Biochemist: The target is the Escherichia coli DUF1795 domain-containing protein: MTVPNRHWNTVSISTDKTIDIRSEDNSVFISAFRLPAGRSADDSLEELKKMQRDNLKDQYNEETFQFHDCNAKHFTCKYQDVLINFDGQQKRTISVYLEDTPRAVGIIALMEPDTADKYRQQAMEIMLSAKNTVK

The starting antibody Fv, with chains H: and L: each numbered sequentially, is: VH: QVQLVQSGAEVKKPGASVKVSCKASGYISFSYIIHWVRQAPGQGLEWMGYIHFILGFKKYNEKFRGKATMTSDTSASTAYMELSSLRSDDTAVYYCARLGLWSGPDTYWGQGTTVTVSS VL: DIVMTQSPSTLSASVGDRVTITCKASQDISYVLAWYQQKPGKAPKLLISDADELESGVPSRFSGSGSGTEFTLTISSLQPDDFATYFCQQGFSTPYTFGQGTKLEIK

Predicted complex (target, then binder):
């Protein structure tokens, strides 16, 4: 696994198909996981959008919640970076879905809004690196 | 090592409510989705819905909309399902499970909670 | 809703037999199908994920195959511990429906 050891820990690898990573101060959580067989990255990102639409109601906005192409040299991916208010809590979520072999990969980061301003770029780098660890 | 431990058996009268708990031991992944499945006596398995443990996002099987309410409490590492306006045909074993549907093929089942509704 | 239809509903067999249980989906679910074993009074136990991936700790006499709408669970040489009820479940779209079950009994 290629996770920068400075300021980051691997929290749990309870299975060979999911890895969780967190910052040393526990303000950023990242989960990378293989998607089920037969699910493309696009299929899964659409399911996430449905979940968001169903649960976020008026907060959900097609423009703000759209996925963007990743600027990655070696793979095709799409990402979403949004601020969510749910159950009285505010969180920044970054979601990445990418095509890969043997299965597509989902990567979701959850962070406190203030932390996101400091760590967003580093979190993106870790998220893209973490895909190489899930089997 | 993840385990899902459910609350004990319940005996209720028609019209009452019951709240079944499902406590996750060990580390809870951010991607954790808890499913609820019921099994009436001598019957097959019936998917009731899911709840995203950390975010609280949920989806119900329409058959159970209005009957079941799913919630989560991240500080207690526990998911809940409340069944309202109980009837005798709500008698079943209720399972919580991590099913490997969205976040990978990891699967863990709780031991089940028997809910008996009798007059 | 995607309807999952298992056959047979009951299967009588002897130790050593090769048995096959089928599961049909009412629409294409790709490979997104799981097989479970359930014994009386116990929670279901996952045997096969993604149609053909054997779970860790499950004996190699169990195998799964299929894609799209037809799926098969095979036990190559039936053992006494294998007498149970078997369920399939699709995970392609909500509601994530189960088959009605196949009870495997001693002949």
């Amino acid at each position: 696994m290629t996770v920068p050891n400075r300021h980051w820990n691997t929290v749990s690898i309870s299975t060979d198909k999911t890895i969780d990573i967190r910052s040393e101060d526990n303000s950023v959580f990242i989960s990378a996981f293989r998607l089920p067989a037969g699910r493309s990255a696009d299929d899964s990102l659409e399911e996430l959008k449905k979940m968001q639409r169903d649960n976020l109601k008026d907060q959900y906005n097609e423009e703000t919640f759209q996925f963007h192409d990743c600027n990655a040299k070696h793979f095709t991916c799409k990402y979403q970076d949004v601020l969510i208010n749910f159950d009285g809590q505010q969180k920044r979520t970054i979601s990445v879905y990418l095509e890969d072999t043997p299965r597509a990969v989902g990567i979701i980061a959850l962070m406190e809004p203030d932390t996101a301003d400091k760590y967003r770029q580093q979190a993106m780098e870790i998220m893209l690196s973490a895909k190489n660890t899930v089997k | 090592q993840v385990q899902l431990v459910q609350s004990g058996a319940e005996v209720k009268k028609p019209g009452a409510s019951v709240k079944v708990s499902c406590k996750a031991s060990g580390y809870i992944s951010f991607s954790y989705i808890i499913h609820w499945v019921r099994q009436a006596p001598g019957q097959g398995l019936e998917w009731m819905g899911y709840i995203h443990f950390i975010l609280g996002f949920k989806k119900y099987n329409e058959k159970f909309r209005g009957k079941a309410t799913m919630t989560s409490d991240t500080s207690a590492s526990t998911a809940y399902m409340e069944l309202s306006s109980l009837r005798s045909d709500d008698t079943a074993v209720y399972y919580c499970a991590r099913l490997g549907l969205w976040s990978g093929p990891d699967t863990y089942w709780g031991q089940g909670t028997t809910v008996t509704v009798s007059s | 809703d995607i309807v999952m239809t298992q056959s047979p509903s009951t299967l009588s067999a002897s130790v050593g037999d090769r048995v096959t249980i089928t599961c049909k989906a009412s629409q294409d679910i790709s490979y997104v199908l799981a097989w479970y074993q359930q014994k009386p009074g116990k929670a279901p136990k996952l045997l096969i994920s993604d149609a053909d991936e054997l779970e860790s700790g499950v004996p190699s006499r169990f195998s799964g195959s299929g894609s799209g709408t037809e799926f098969t669970l095979t036990i190559s040489s039936l053992q006494p511990d294998d007498f149970a009820t078997y369920f399939c479940q699709q995970g392609f779209s909500t509601p994530y429906t189960f088959g009605q079950g196949t009870k495997l009994e001693i002949k």

Structural biologist: All structures and binding outcomes here are predicted, not measured.

Biochemist: What happens with valine in place of H:Ser29 and phenylalanine in place of H:Trp102?

Structural biologist: Predicted affinity is lower, so the starting design remains the template. Valine cannot make serine's hydrogen bond to target Asp20, and phenylalanine loses tryptophan's packing against target Glu47 and Met51. The pose also shifts.

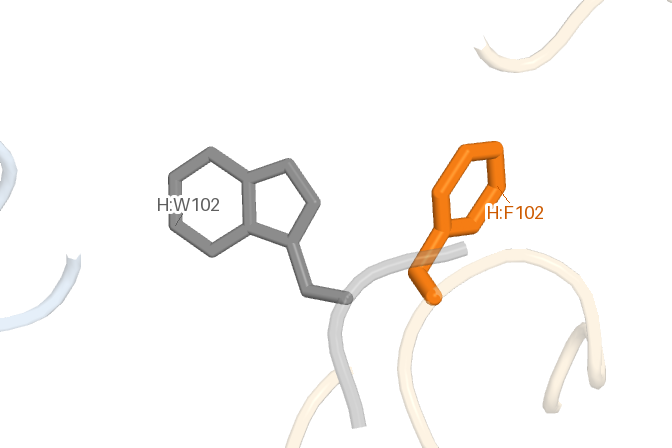
Phenylalanine in place of H:Trp102, with the old binder overlaid on the new pose; old side chains are gray, new ones orange, and target residues, when drawn, blue. Dashes in these pictures mark polar contacts in a single prediction; some don't hold up in repeat predictions, and the text doesn't count them.

Biochemist: And alanine in place of H:Phe30, with tyrosine in place of H:Trp102?

Structural biologist: This mutant far outperforms the template in silico and replaces it. Alanine keeps target Ile108 and Leu110 and trades target Ser31 for Phe29 and Ile30, perhaps letting CDR-H1 settle closer to the strands. Tyrosine lies against target Phe33 and Pro36 instead of the helix. Neither edit can be credited alone.

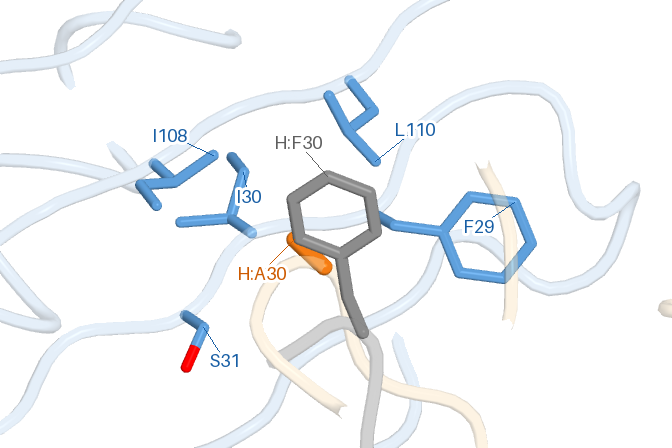
Alanine in place of H:Phe30, with target Phe29, Ile30, Ile108 and Leu110.

Biochemist: What about glutamate in place of L:Tyr31 and tyrosine in place of L:Phe92?

Structural biologist: Predicted affinity is about level, and the template stays. Glutamate reaches target Ala37 and tyrosine makes a backbone hydrogen bond to target Arg39, but heavy-chain bonds to target Gln89 and Thr18 disappear, possibly offsetting this.

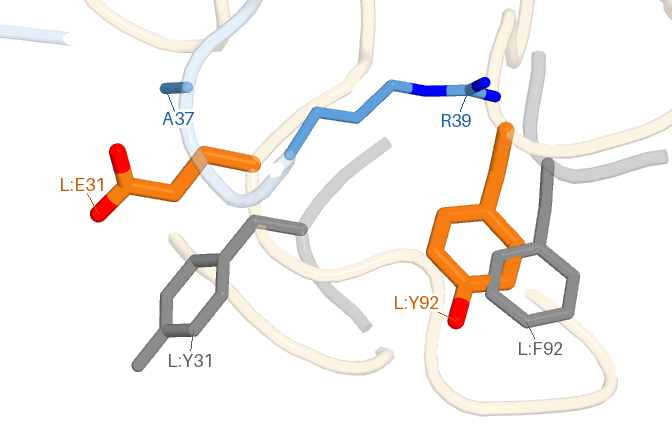
Glutamate at L:31 and tyrosine at L:92, with target Ala37 and Arg39.

Biochemist: Asparagine in place of H:Ser31, and phenylalanine in place of H:Ile33?

Structural biologist: The pair is expected to enhance affinity and is carried forward. Asparagine gives up a hydrogen bond to target Ser31 but stays against target Phe33. The larger phenylalanine rests on target Met51, which isoleucine only grazes; aromatic rings pair well with methionine, though that edit is not isolated.

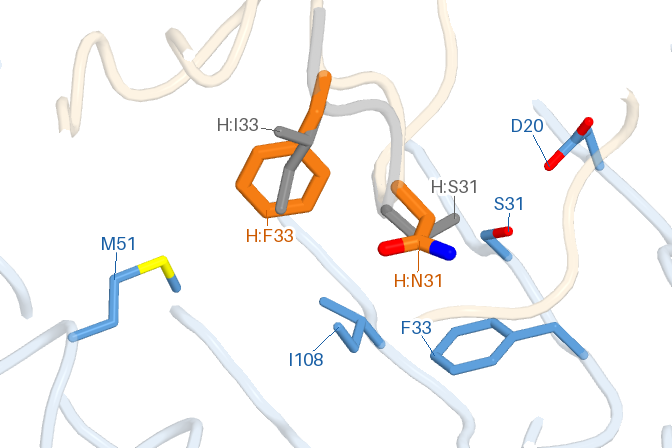
Asparagine at H:31 and phenylalanine at H:33, with target Ser31, Phe33 and Met51.

Biochemist: How about serine in place of H:Gly104 and isoleucine in place of L:Asp50?

Structural biologist: They are predicted to impair binding severely. Uncharged isoleucine forfeits aspartate's salt bridge to target Arg103 and its contact with target Ala37. Serine loses glycine's backbone hydrogen bond to target Thr18, and the antibody sits differently.

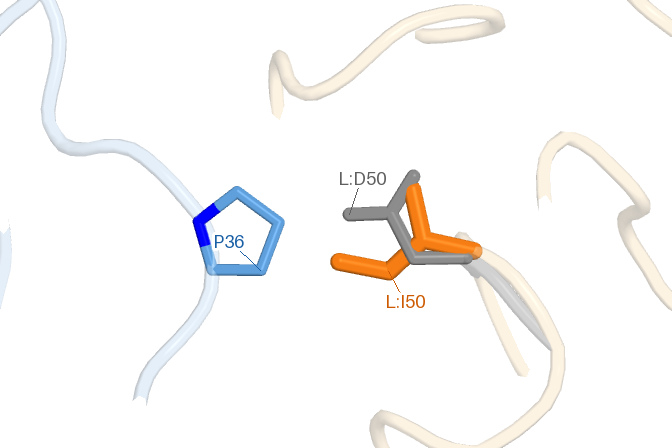
Isoleucine in place of L:Asp50, overlaid on the new pose, with target Pro36.

Biochemist: On the current template, what do glutamate in place of L:Tyr31 and tyrosine in place of L:Phe92 do?

Structural biologist: Expected affinity hardly moves, so neither is kept. Both L:31 residues touch target Ala37, and the bond from L:92 to target Arg39 uses the backbone, which may explain the tolerance.

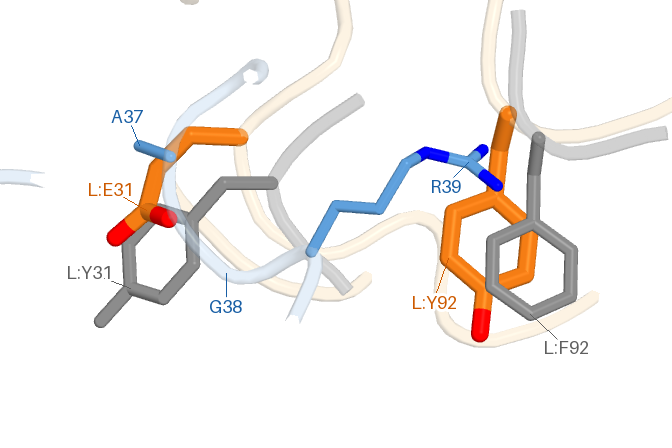
Glutamate at L:31 and tyrosine at L:92, with target Ala37, Gly38 and Arg39.

Biochemist: Leucine in place of H:Phe57, with glutamine in place of H:Tyr102?

Structural biologist: Predicted affinity is much lower. Phenylalanine spans target helix residues Met51, Gln52, Asn55 and Leu56 and strand residues Ile84 and Phe86; the smaller leucine holds only part of the helix. Glutamine loses tyrosine's contact, which in this template is with target Arg39.

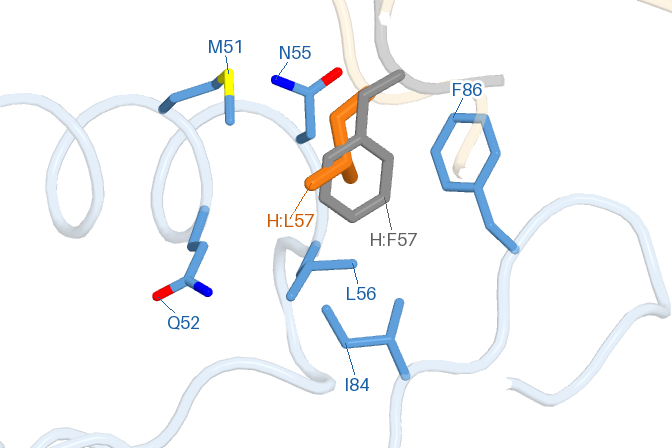
Leucine in place of H:Phe57, with target Met51, Leu56, Ile84 and Phe86.

Biochemist: And phenylalanine in place of H:Tyr50, plus valine in place of H:Ile54?

Structural biologist: That mutant underperforms in silico. H:50 no longer meets target Met51, and the shorter valine keeps target Leu110 but loses Phe29. The salt bridge from H:Lys59 to target Asp54 also goes.

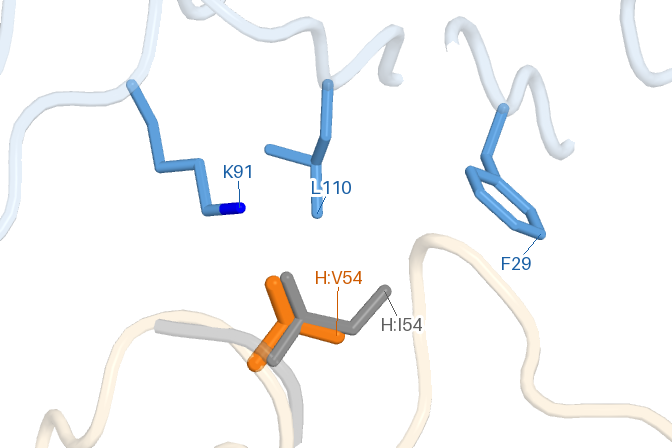
Valine in place of H:Ile54, with target Phe29, Lys91 and Leu110.

Biochemist: What of lysine in place of H:Tyr102 and glutamate in place of L:Gly91?

Structural biologist: These edits are expected to reduce affinity sharply. Lysine abandons target Arg39 and brings a positive charge near target Arg103, suggesting repulsion. Glutamate finds no lasting partner, and the pose shifts, with CDR-H1 losing contacts to target Asp20.

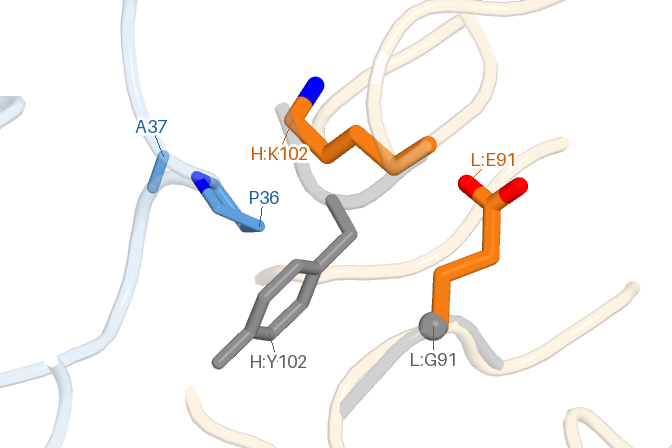
Lysine at H:102 and glutamate at L:91, overlaid on the new pose, with target Pro36 and Ala37.

Biochemist: Serine in place of H:Asn31, with leucine in place of H:Phe57?

Structural biologist: Predicted affinity is far lower. Serine regains its hydrogen bond to target Ser31, but leucine retains only target Leu56 and Phe86 in a shifted pose. Both mutants with this leucine fare poorly, which suggests the ring matters.

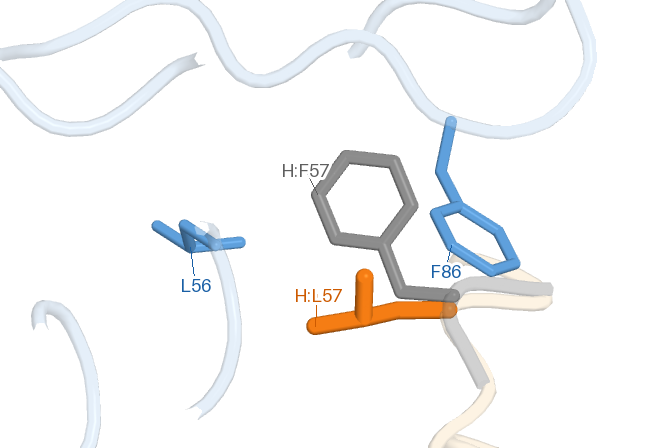
Leucine in place of H:Phe57, overlaid on the new pose, with target Leu56 and Phe86.

Biochemist: How about glycine in place of H:Leu99 and glutamate in place of L:Tyr31?

Structural biologist: This mutant is predicted to improve binding and becomes the template. Direct contacts don't explain it: neither H:99 residue engages the target steadily, and L:31 still touches target Ala37. However, H:Leu101 gains target Leu48, and H:Tyr102 gains target Phe33 and Leu35, so CDR-H3 may be freer to settle.

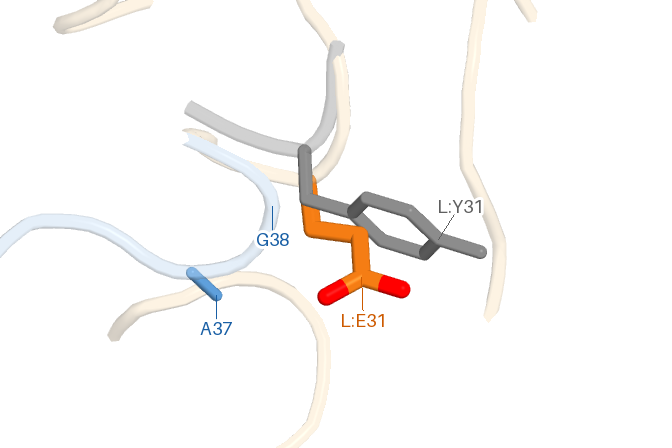
Glutamate in place of L:Tyr31, with target Ala37 and Gly38.

Biochemist: Leucine in place of H:Ile54, and arginine in place of L:Ser30?

Structural biologist: It roughly ties in silico, so the template stands. Leucine preserves packing with target Phe29 and Leu110 but loses the backbone bond to target Gln89. Arginine adds a salt bridge to target Asp43, while bridges from L:Glu53 to target Arg34 and L:Glu55 to target Lys17 vanish.

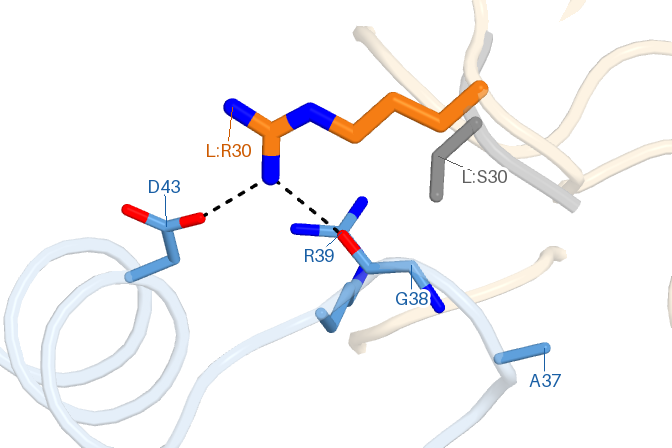
Arginine in place of L:Ser30, with target Gly38 and Asp43.

Biochemist: And serine in place of H:Lys58, with tyrosine in place of L:Glu31?

Structural biologist: Predicted binding is essentially unchanged, and neither edit is kept. The bond from H:58 to target Asn55 runs through the backbone and survives, while tyrosine touches target Ala37 as glutamate does.

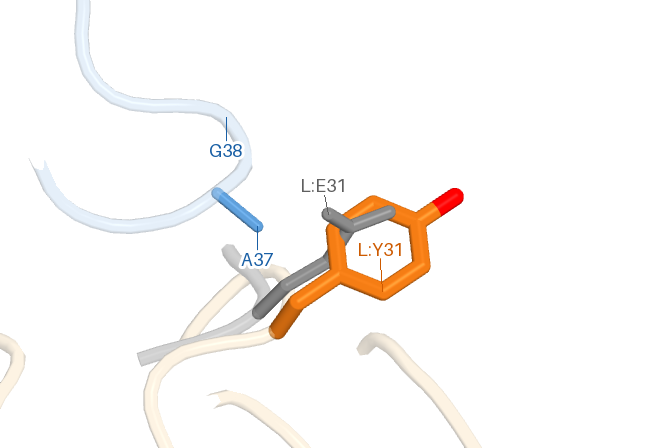
Tyrosine in place of L:Glu31, with target Ala37 and Gly38.

Biochemist: What about tryptophan in place of H:Ile54 and valine in place of L:Thr94?

Structural biologist: The pair is expected to reduce affinity. Tryptophan keeps target Leu110 but exchanges Phe29 and Gln89 for Lys91 and Met111. Its bulk may displace CDR-H1, which loses contacts to target Asp20 and Phe29. L:94 has no stable contact either way.

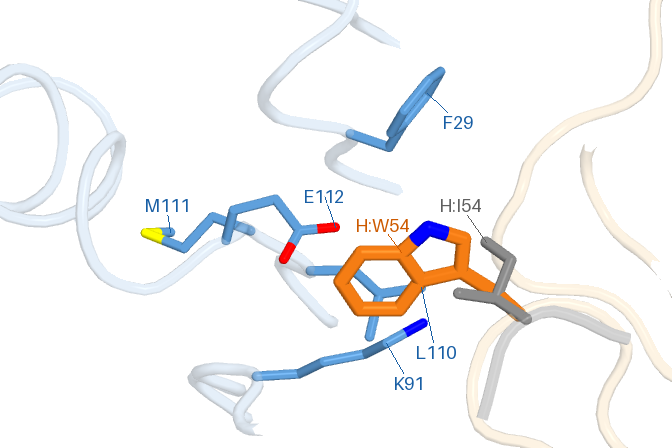
Tryptophan in place of H:Ile54, with target Phe29, Lys91, Leu110 and Met111.

Biochemist: Leucine in place of H:Phe33, with tyrosine in place of H:Phe57?

Structural biologist: Predicted affinity is lower. Leucine lets go of target Met51. Tyrosine keeps the contacts of H:Phe57 except target Ile84, perhaps because its hydroxyl suits that nonpolar spot poorly.

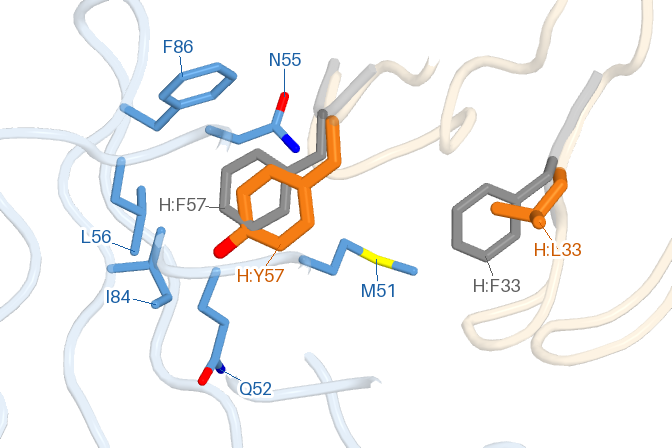
Leucine at H:33 and tyrosine at H:57, with target Met51, Ile84 and Phe86.

Biochemist: Which design comes out best overall?

Structural biologist: The template carrying H:Ala30, H:Asn31, H:Phe33, H:Gly99, H:Tyr102 and L:Glu31, which far outperforms the start in silico: VH: QVQLVQSGAEVKKPGASVKVSCKASGYISANYFIHWVRQAPGQGLEWMGYIHFILGFKKYNEKFRGKATMTSDTSASTAYMELSSLRSDDTAVYYCARGGLYSGPDTYWGQGTTVTVSS VL: DIVMTQSPSTLSASVGDRVTITCKASQDISEVLAWYQQKPGKAPKLLISDADELESGVPSRFSGSGSGTEFTLTISSLQPDDFATYFCQQGFSTPYTFGQGTKLEIK

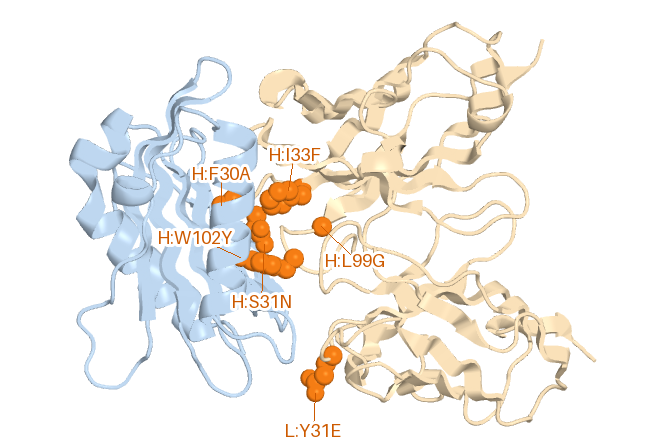
The final complex, with the target pale blue, the binder pale orange and side chains differing from the start as orange spheres.

Biochemist: So what does this target want?

Structural biologist: The predictions favor small H:Ala30 and a medium aliphatic residue at H:54 against target Phe29 and Leu110, aromatic rings at H:33, H:50 and H:57 around target Met51, and tyrosine at H:102. They also favor hydrogen bonding from H:Tyr27 and H:Ser29 to target Asp20, and acidic L:50 and L:53 facing target Arg34 and Arg103. L:31 and H:58 appear tolerant.

Because the edits come in pairs, individual preferences are inferences. The predictions argue against shrinking H:Phe57, putting tryptophan at H:54, removing the charge of L:Asp50, or placing a positive side chain near target Arg103.